Designing a small binder for a beta-hydroxyacyl-ACP dehydratase

The site on this Planctomycetota dehydratase poses a mixed chemical problem. Greasy side chains lie among charged ones and stretches of loop, so a binder has to cover nonpolar surface without stranding polar groups that give up their water. All structures and effects here are computed predictions, and no binding has been measured.

Target: MSVAPSPSRASSELANNGAGSANASARREARRLLFDISAIDLSGRMGSRTEIERFNPHRGQMAMLDAIVWHLPNFTKGIGVKHVRDDEFWVAGHFPDRPMMPGVLMVECGAQLASYLFNIRFPETRIAAFIRLEDCTFRASVEPGNDFYLLAKEIKFSPKRFVSDIQGLVNGKIAFEARITGIAL

Starting binder, 63 residues with three helices: MEFTEEELSEAAIIRNTPEGWAAFLRAFRRFIREYLADASPERRARFEELLRRYERKYREMLR

Computed backbone of the complex, before any changes:
């Protein structure tokens, strides 16, 4: 009667079944995110590029984030987005005929999100020196045309120092993750 | 007392909907009252400006 899967056979078939494997992979990826984003509207725009510049010091080609998608009321979690363009400054050189976003710039995007969540809580914007990068892993490439989402989760916060976990997402997958520390100058 | 992670999650803008924004605004007003009570006038003014901007987004959704 219950031909519903025996644990070992069903597990094996799910691992090898394309449809079942895709669903399992999506659930596994979701569990690896810093926080649950399934109910968050990723088309949301709580902050524009202009509003980011009111709270972050980055300018010009180094102003990486295009918008703040969402954040908690107390700024301990947030989501940003970078729309990766064909005319980014690194595209021609990294790499000729095969553009892919440098991993250090992926980290920089996450760091700018963390800096935004930090600076917005103070009366003036300060330069936050990026002093530590820990447990950094790169898992997927990011290319022109991609929407690159950044997640940040506060670990520690003080008047001059923050520690945040960050992740970058592209096409529903974690492209990188790391822990960073910033100190306000 | 500090907000718990769960309390803030309930108030988060989960969807870009009137209900989501209403919950967010309630939590954000509480955040301003409780966590910024001793904040400088400049820091408080920044959060009041943000509150006005978010309230405007909420009102625009109700049209």
């Amino acid at each position: 009667m219950s031909v519903a899967p025996s644990p070992s056979r069903a597990s094996s078939e799910l691992a090898n079944n394309g449809a079942g494997s895709a669903n399992a992979s999506a659930r596994r990826e979701a569990r690896r995110l810093l926080f649950d984003i399934s109910a968050i509207d990723l088309s949301g725009r709580m902050g524009s590029r202009t509003e980011i510049e009111r709270f972050n010091p980055h300018r010009g080609q180094m102003a990486m984030l295009d918008a703040i998608v969402w954040h908690l009321p107390n700024f301990t979690k947030g989501i940003g987005v970078k729309h990766v363009r064909d005319d980014e400054f690194w595209v021609a050189g990294h790499f000729p005929d095969r553009p892919m976003m440098p991993g250090v710039l992926m980290v920089e995007c996450g760091a700018q999100l963390a800096s935004y969540l930090f600076n917005i809580r103070f009366p003036e914007t300060r330069i936050a020196a990026f002093i530590r990068l820990e447990d950094c892993t790169f898992r997927a490439s990011v290319e022109p045309g991609n929407d690159f989402y950044l997640l940040a989760k506060e670990i520690k916060f003080s008047p001059k120092r923050f520690v945040s976990d960050i992740q970058g997402l592209v096409n529903g997958k974690i492209a990188f993750e790391a822990r960073i520390t910033g100190i306000a100058l | 007392m500090e907000f718990t992670e769960e309390e803030l999650s309930e108030a988060a803008i989960i969807r870009n909907t009137p209900e989501g924004w209403a919950a967010f605004l309630r939590a954000f007003r509480r955040f301003i009252r409780e966590y910024l009570a001793d904040a400088s006038p400049e820091r408080r003014a920044r959060f009041e400006e943000l509150l006005r901007r978010y309230e405007r987004k909420y009102r625009e959704m109700l049209r």

Each step edits the incumbent, the best design so far, and is compared with it. Residues belong to the binder unless marked as the target's.

Q: Loop residue I14 only grazes target A39, I40 and D41. What does I14->F do to complex formation?

A: The complex is predicted to be strongly favoured, and this becomes the incumbent. F14 packs against target M46 and W70 and makes backbone hydrogen bonds with target A39 and D41, while N16 gains hydrogen bonds to target D41 and S43. The larger ring probably anchors the loop where its polar groups can pair.

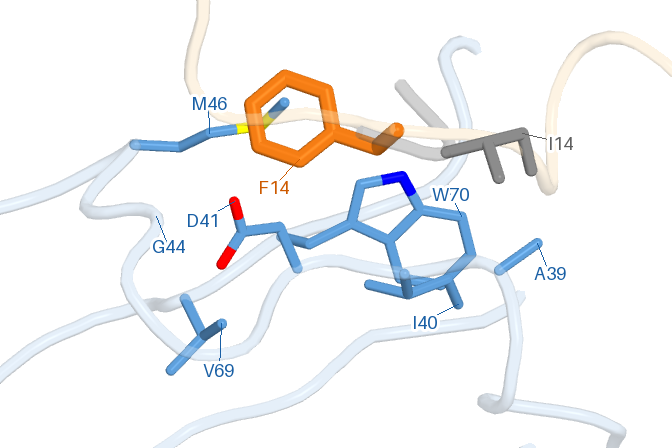
I14->F near target A39, D41, M46 and W70, with the old side chain gray, the new one orange and target residues blue. Each close-up shows one of several predicted models, with close polar atoms joined by dashes; a bond that most other predictions lack is treated as absent in the text.

Q: F3 rests on target P73, R15 brushes target D41, F31 covers target P73 and N74, and K57 meets target M46 and E51. Would F3->T, R15->V, F31->M and K57->L hurt binding?

A: Yes, they are predicted to hurt badly. V15 and M31 find packing, but T3 loses contact, L57 cannot keep the salt bridge to target E51, and F14's backbone bonds disappear. Disturbing that loop may be costly, though no edit is isolated.

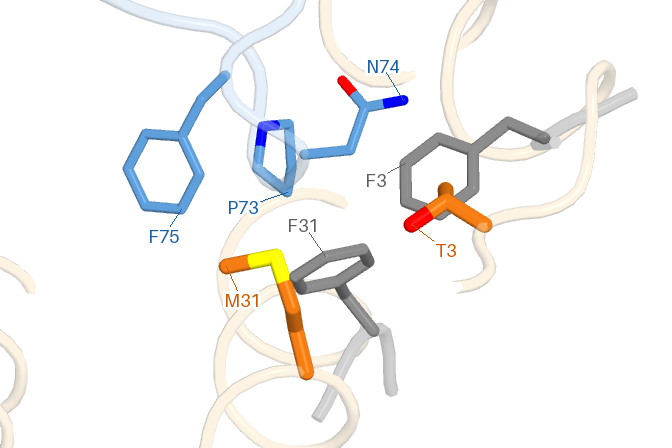
F31->M and F3->T with target P73, N74 and F75.

Q: F28, in helix 2, lies against target P73 and F75. How does F28->L affect recognition?

A: Predicted recognition suffers greatly, and no reliable bound arrangement emerges. Leucine is still hydrophobic, so the position seems to need a broad aromatic face, whether for the target or for the binder's own core.

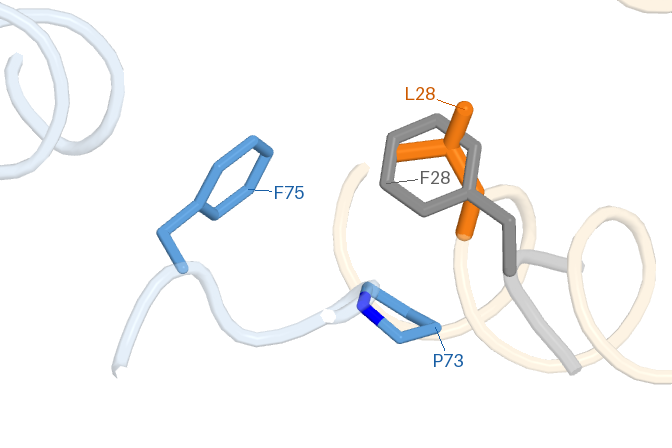
F28->L beside target P73 and F75.

Q: N16 hydrogen-bonds to target D41 and S43, and F28 contacts target P73 and F75. How does N16->Y with F28->W compare with the incumbent?

A: It probably underperforms by a wide margin, with no dependable placement on the target. Tyrosine is unlikely to reproduce the bonds of asparagine's compact amide, but either edit could be responsible.

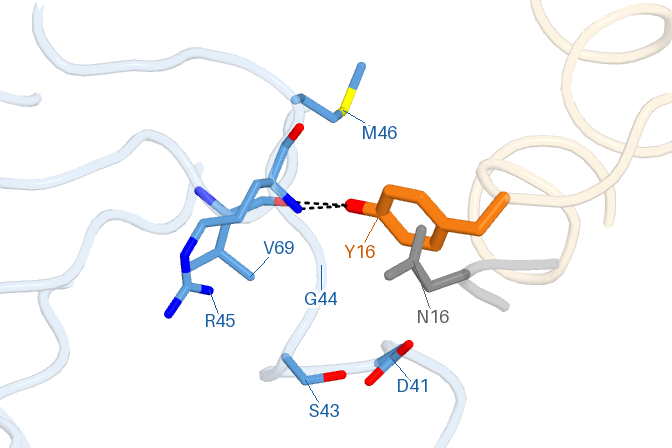
N16->Y near target D41, S43 and G44.

Q: K57, in helix 3, touches target M46 and pairs with target E51. Does K57->R make a weaker binder?

A: Yes, it is predicted to be weaker. R57 bonds to the backbone of target R45, but the salt bridge goes, as do those from E49 to target R54 and N16's hydrogen bonds to target S43. In this setting, the losses apparently outweigh new contacts from helix 1.

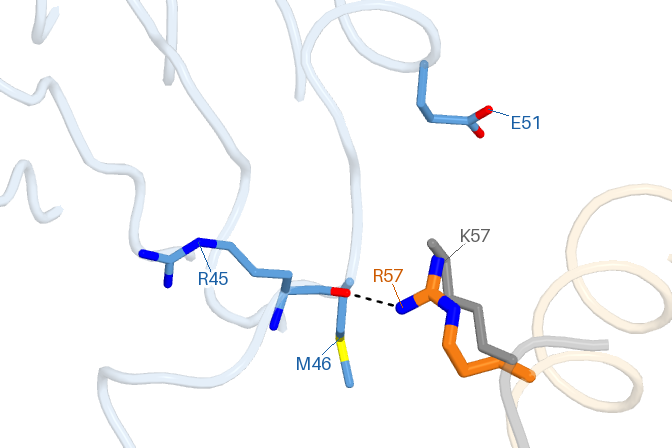
K57->R among target R45, M46 and E51.

Q: F24, in helix 2, packs on target M46, H71 and P73, and L50, in helix 3, on target F55 and I120. Do F24->Y and L50->I weaken or strengthen the association?

A: They strengthen it in the prediction, giving a new incumbent. Y24 keeps target M46 and P73 and hydrogen-bonds to the backbone and side chain of target H71. I50 trades target F55 for F75, and A11 gains a backbone bond to target W70. A hydroxyl with ready partners is a plausible benefit, though the edits share the credit.

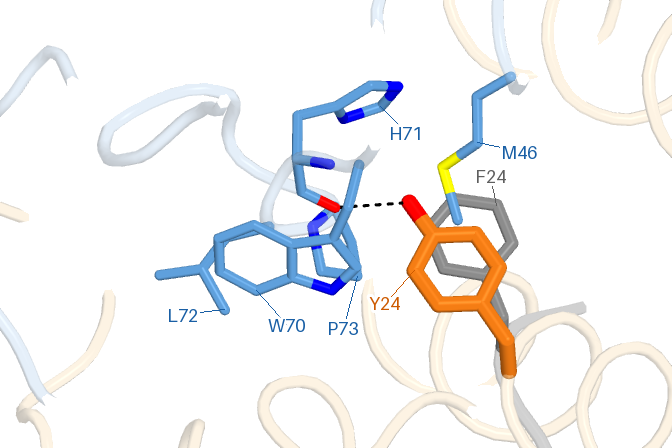
F24->Y beside target M46, H71 and P73.

Q: T4 and Y35 have no lasting target contact, A27 skims target P73, and K57 pairs with target E51. What do T4->S, A27->V, Y35->E and K57->R do to complex formation?

A: The complex is predicted to be favoured, and this design takes over as incumbent. Now R57 keeps the salt bridge while bonding to the backbone of target R45 and M46. L8 adds packing on target P73 and N74, and A12 on target W70. S4, V27 and E35 make little or no contact, so any contribution is probably indirect. Arginine's value at 57 seems to depend on its surroundings.

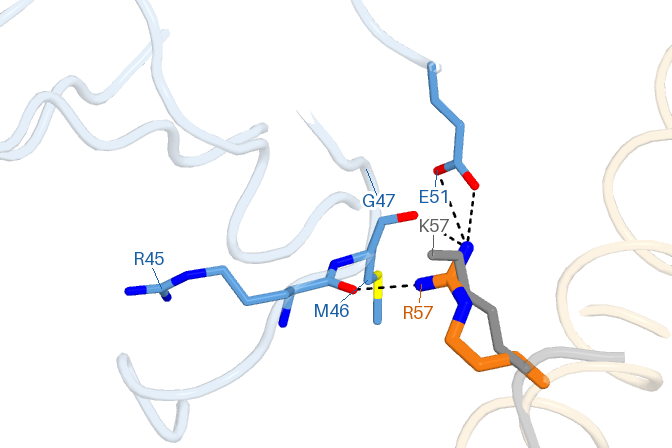
K57->R with target R45, M46, G47 and E51.

Q: A12 sits against target I40 and W70, and F14 against target M46 and W70. R46 bonds to the backbone of target I120 and F122, and Y54 to target H71. Would A12->L, F14->D, R46->L and Y54->F hurt binding?

A: Yes, severe harm is predicted, and the model cannot place the binder with confidence. The edits add bulk at a close contact, replace a packed ring with a charge and remove hydrogen-bond donors. Any of these could matter.

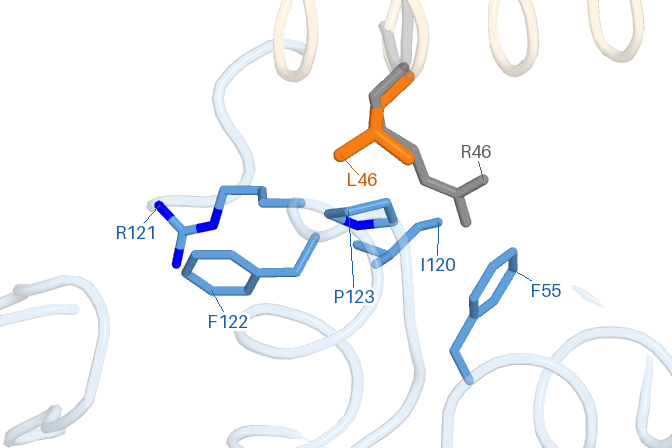
R46->L, overlaid on the incumbent's pose, near target F55, I120 and F122.

Q: Y24 bonds to target H71 and packs on target M46 and P73, while R53 sits near the like-charged target R54. How do Y24->I and R53->M affect recognition?

A: Recognition is expected to suffer sharply. M53 removes the like charge and packs on target E51 and F55, but I24 retains only target M46, and helix 1 loses packing. Losing tyrosine's reach and hydroxyl is the likelier cause.

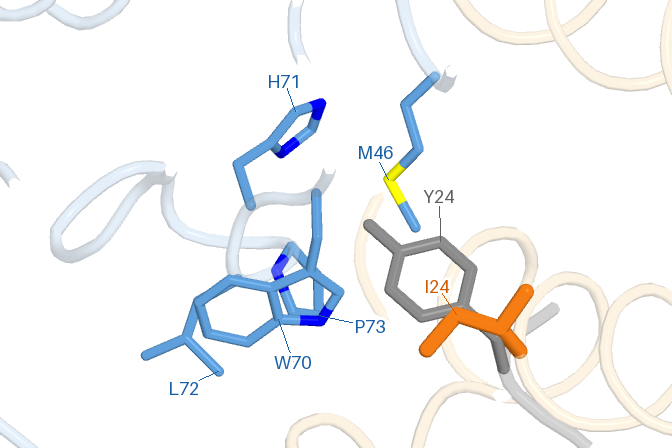
Y24->I near target M46, H71 and P73.

Q: Y24 bonds to target H71, F31 covers target P73 and N74, E49 pairs with target R54, and R53 lies near that same arginine. How does the combination of Y24->D, F31->L, E49->P and R53->Q compare with the incumbent?

A: It probably falls far short, and no credible complex is modelled. Aromatic packing is stripped away and proline may distort helix 3, but these effects cannot be separated.

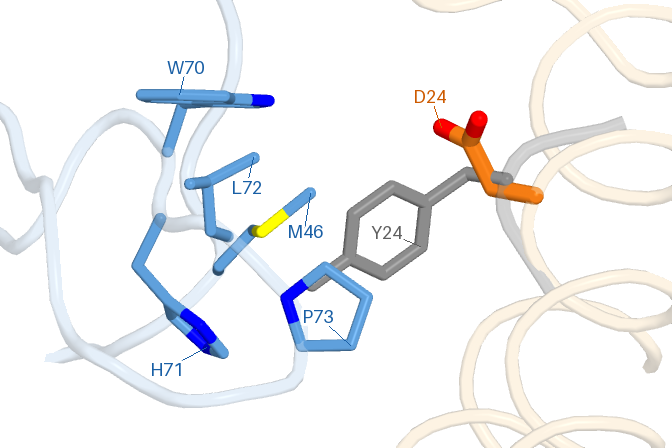
Y24->D, superimposed on the incumbent's pose, near target M46, H71 and P73.

Q: E49 forms a salt bridge with target R54, while the binder's Y54 packs on target M46 and bonds to target H71. Do E49->P and Y54->A make a weaker binder?

A: Yes, a much weaker one is predicted, with no trustworthy docking. Proline lacks both the charge and the backbone NH that a helix uses, and alanine cannot fill a tyrosine's space. Either might be enough.

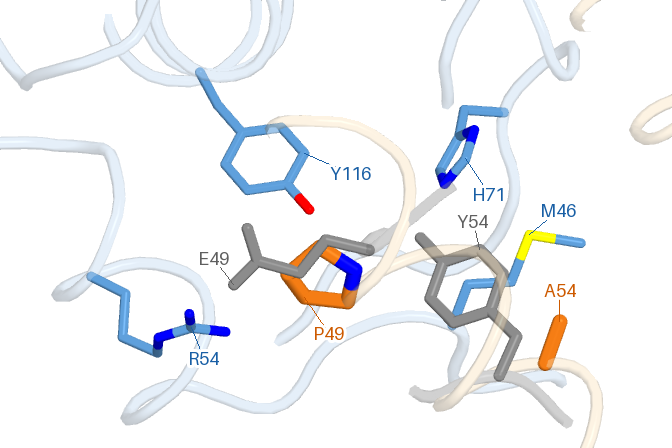
Y54->A and E49->P with target M46, R54 and H71.

Q: R15 lightly touches target D41, and F28 rests on target P73. Do R15->K and F28->W weaken or strengthen the association?

A: Neither, by the prediction, so the incumbent stays. K15 remains peripheral. W28 reaches target F75 as well as P73, perhaps offsetting Y24's loss of target P73 and the side-chain bond to target H71. Tolerance of tryptophan here points to N16->Y as the earlier problem, although the background has changed.

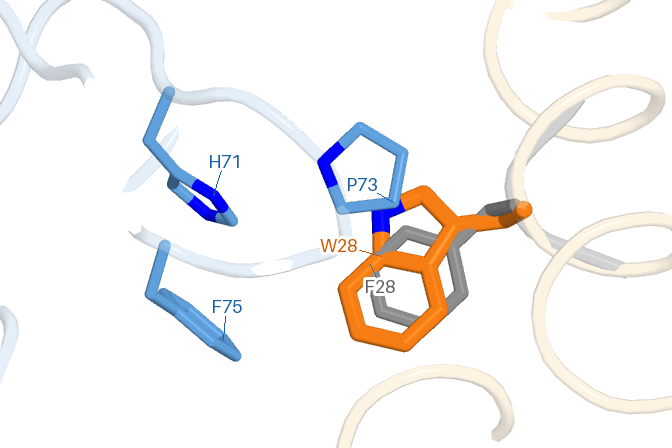
F28->W beside target H71, P73 and F75.

Q: F14 packs on target M46 and W70, and R57 engages target R45, M46 and E51. What do F14->W and R57->Q do to complex formation?

A: They are predicted to leave it about the same, and the incumbent stands. W14 preserves the backbone bonds and extends its packing to target D41 and G44, while Q57 makes only glancing contact and N16 loses some hold. Gains and losses may cancel.

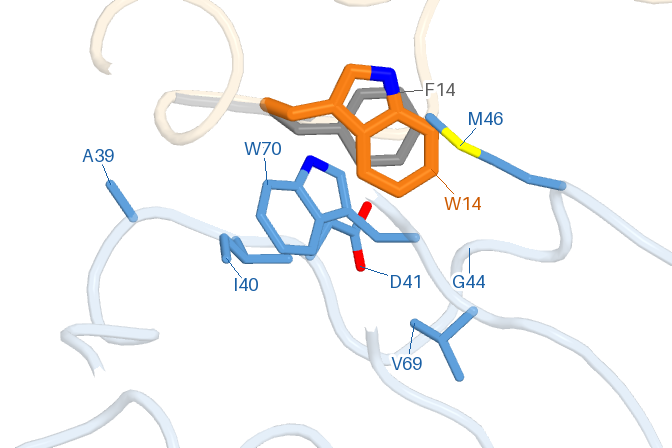
F14->W near target D41, G44, M46 and W70.

Q: A11, in helix 1, packs on target P73 and bonds through its backbone to target W70, and F14 lies on target M46 and W70. Would A11->R and F14->L hurt binding?

A: Yes, they are predicted to hurt greatly. R11 has no stable contact, L8 and A12 lose packing, and L14 gives up target M46 and the backbone bond to target A39. Arginine may be too large for this close approach, and leucine, like the original isoleucine, may anchor the loop poorly.

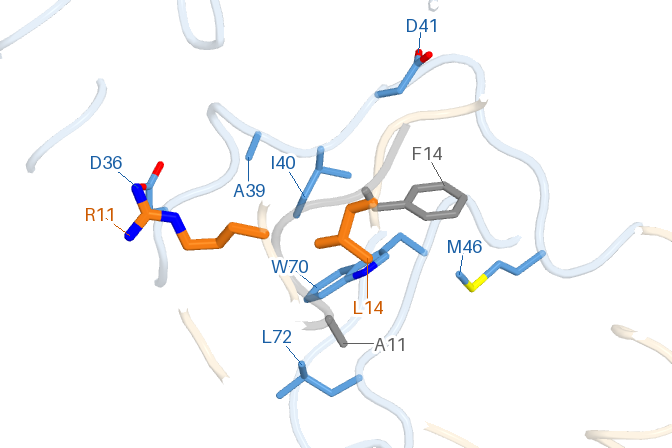
F14->L and A11->R near target A39, M46 and W70.

Q: Y24 contacts target M46, H71 and P73, and F28 also rests on target P73. How do Y24->R and F28->L affect recognition?

A: Predicted recognition falls steeply, leaving no convincing bound structure. F28->L was damaging alone, so this says little about R24, although a flexible cation seems a poor substitute for a packed ring.

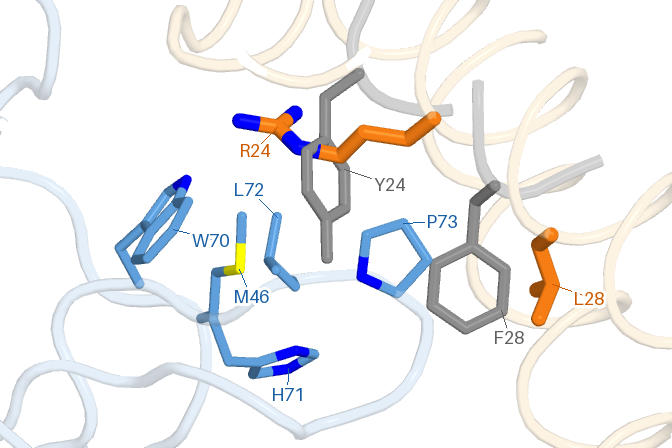
Y24->R and F28->L with target M46, H71 and P73.

The best design overall carries I14->F, F24->Y, L50->I, T4->S, A27->V, Y35->E and K57->R. It is predicted to bind far better than the start, with a confidently modelled interface.

Final binder: MEFSEEELSEAAIFRNTPEGWAAYLRVFRRFIREELADASPERRARFEEILRRYERRYREMLR

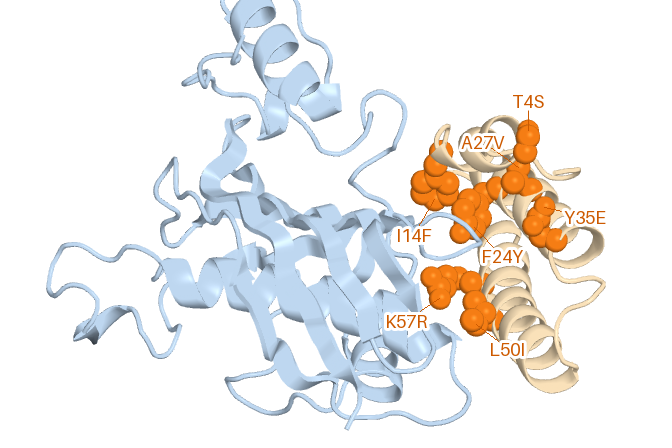
The final complex, with the target pale blue, the binder pale orange and side chains that differ from the start as orange spheres.

The predictions favour aromatic rings over target M46 and the stretch from target W70 to F75. Single edits give the clearest evidence at 14, where phenylalanine beats isoleucine, and 28, where it beats leucine. Tryptophan appears tolerable at both. Grouped edits support tyrosines at 24 and 54 for bonding to target H71, small residues at 11 and 12, and asparagine at 16 for target D41 and S43.

Along helix 3, the favoured design places hydrophobic F47 and I50 on target F75, R46 against target backbone, and E49 opposite target R54. Arginine at 57 appears useful only when it keeps the salt bridge to target E51. The predictions argue against replacing the central rings with aliphatic or charged side chains and, less directly, against crowding helix 1 or putting proline in helix 3.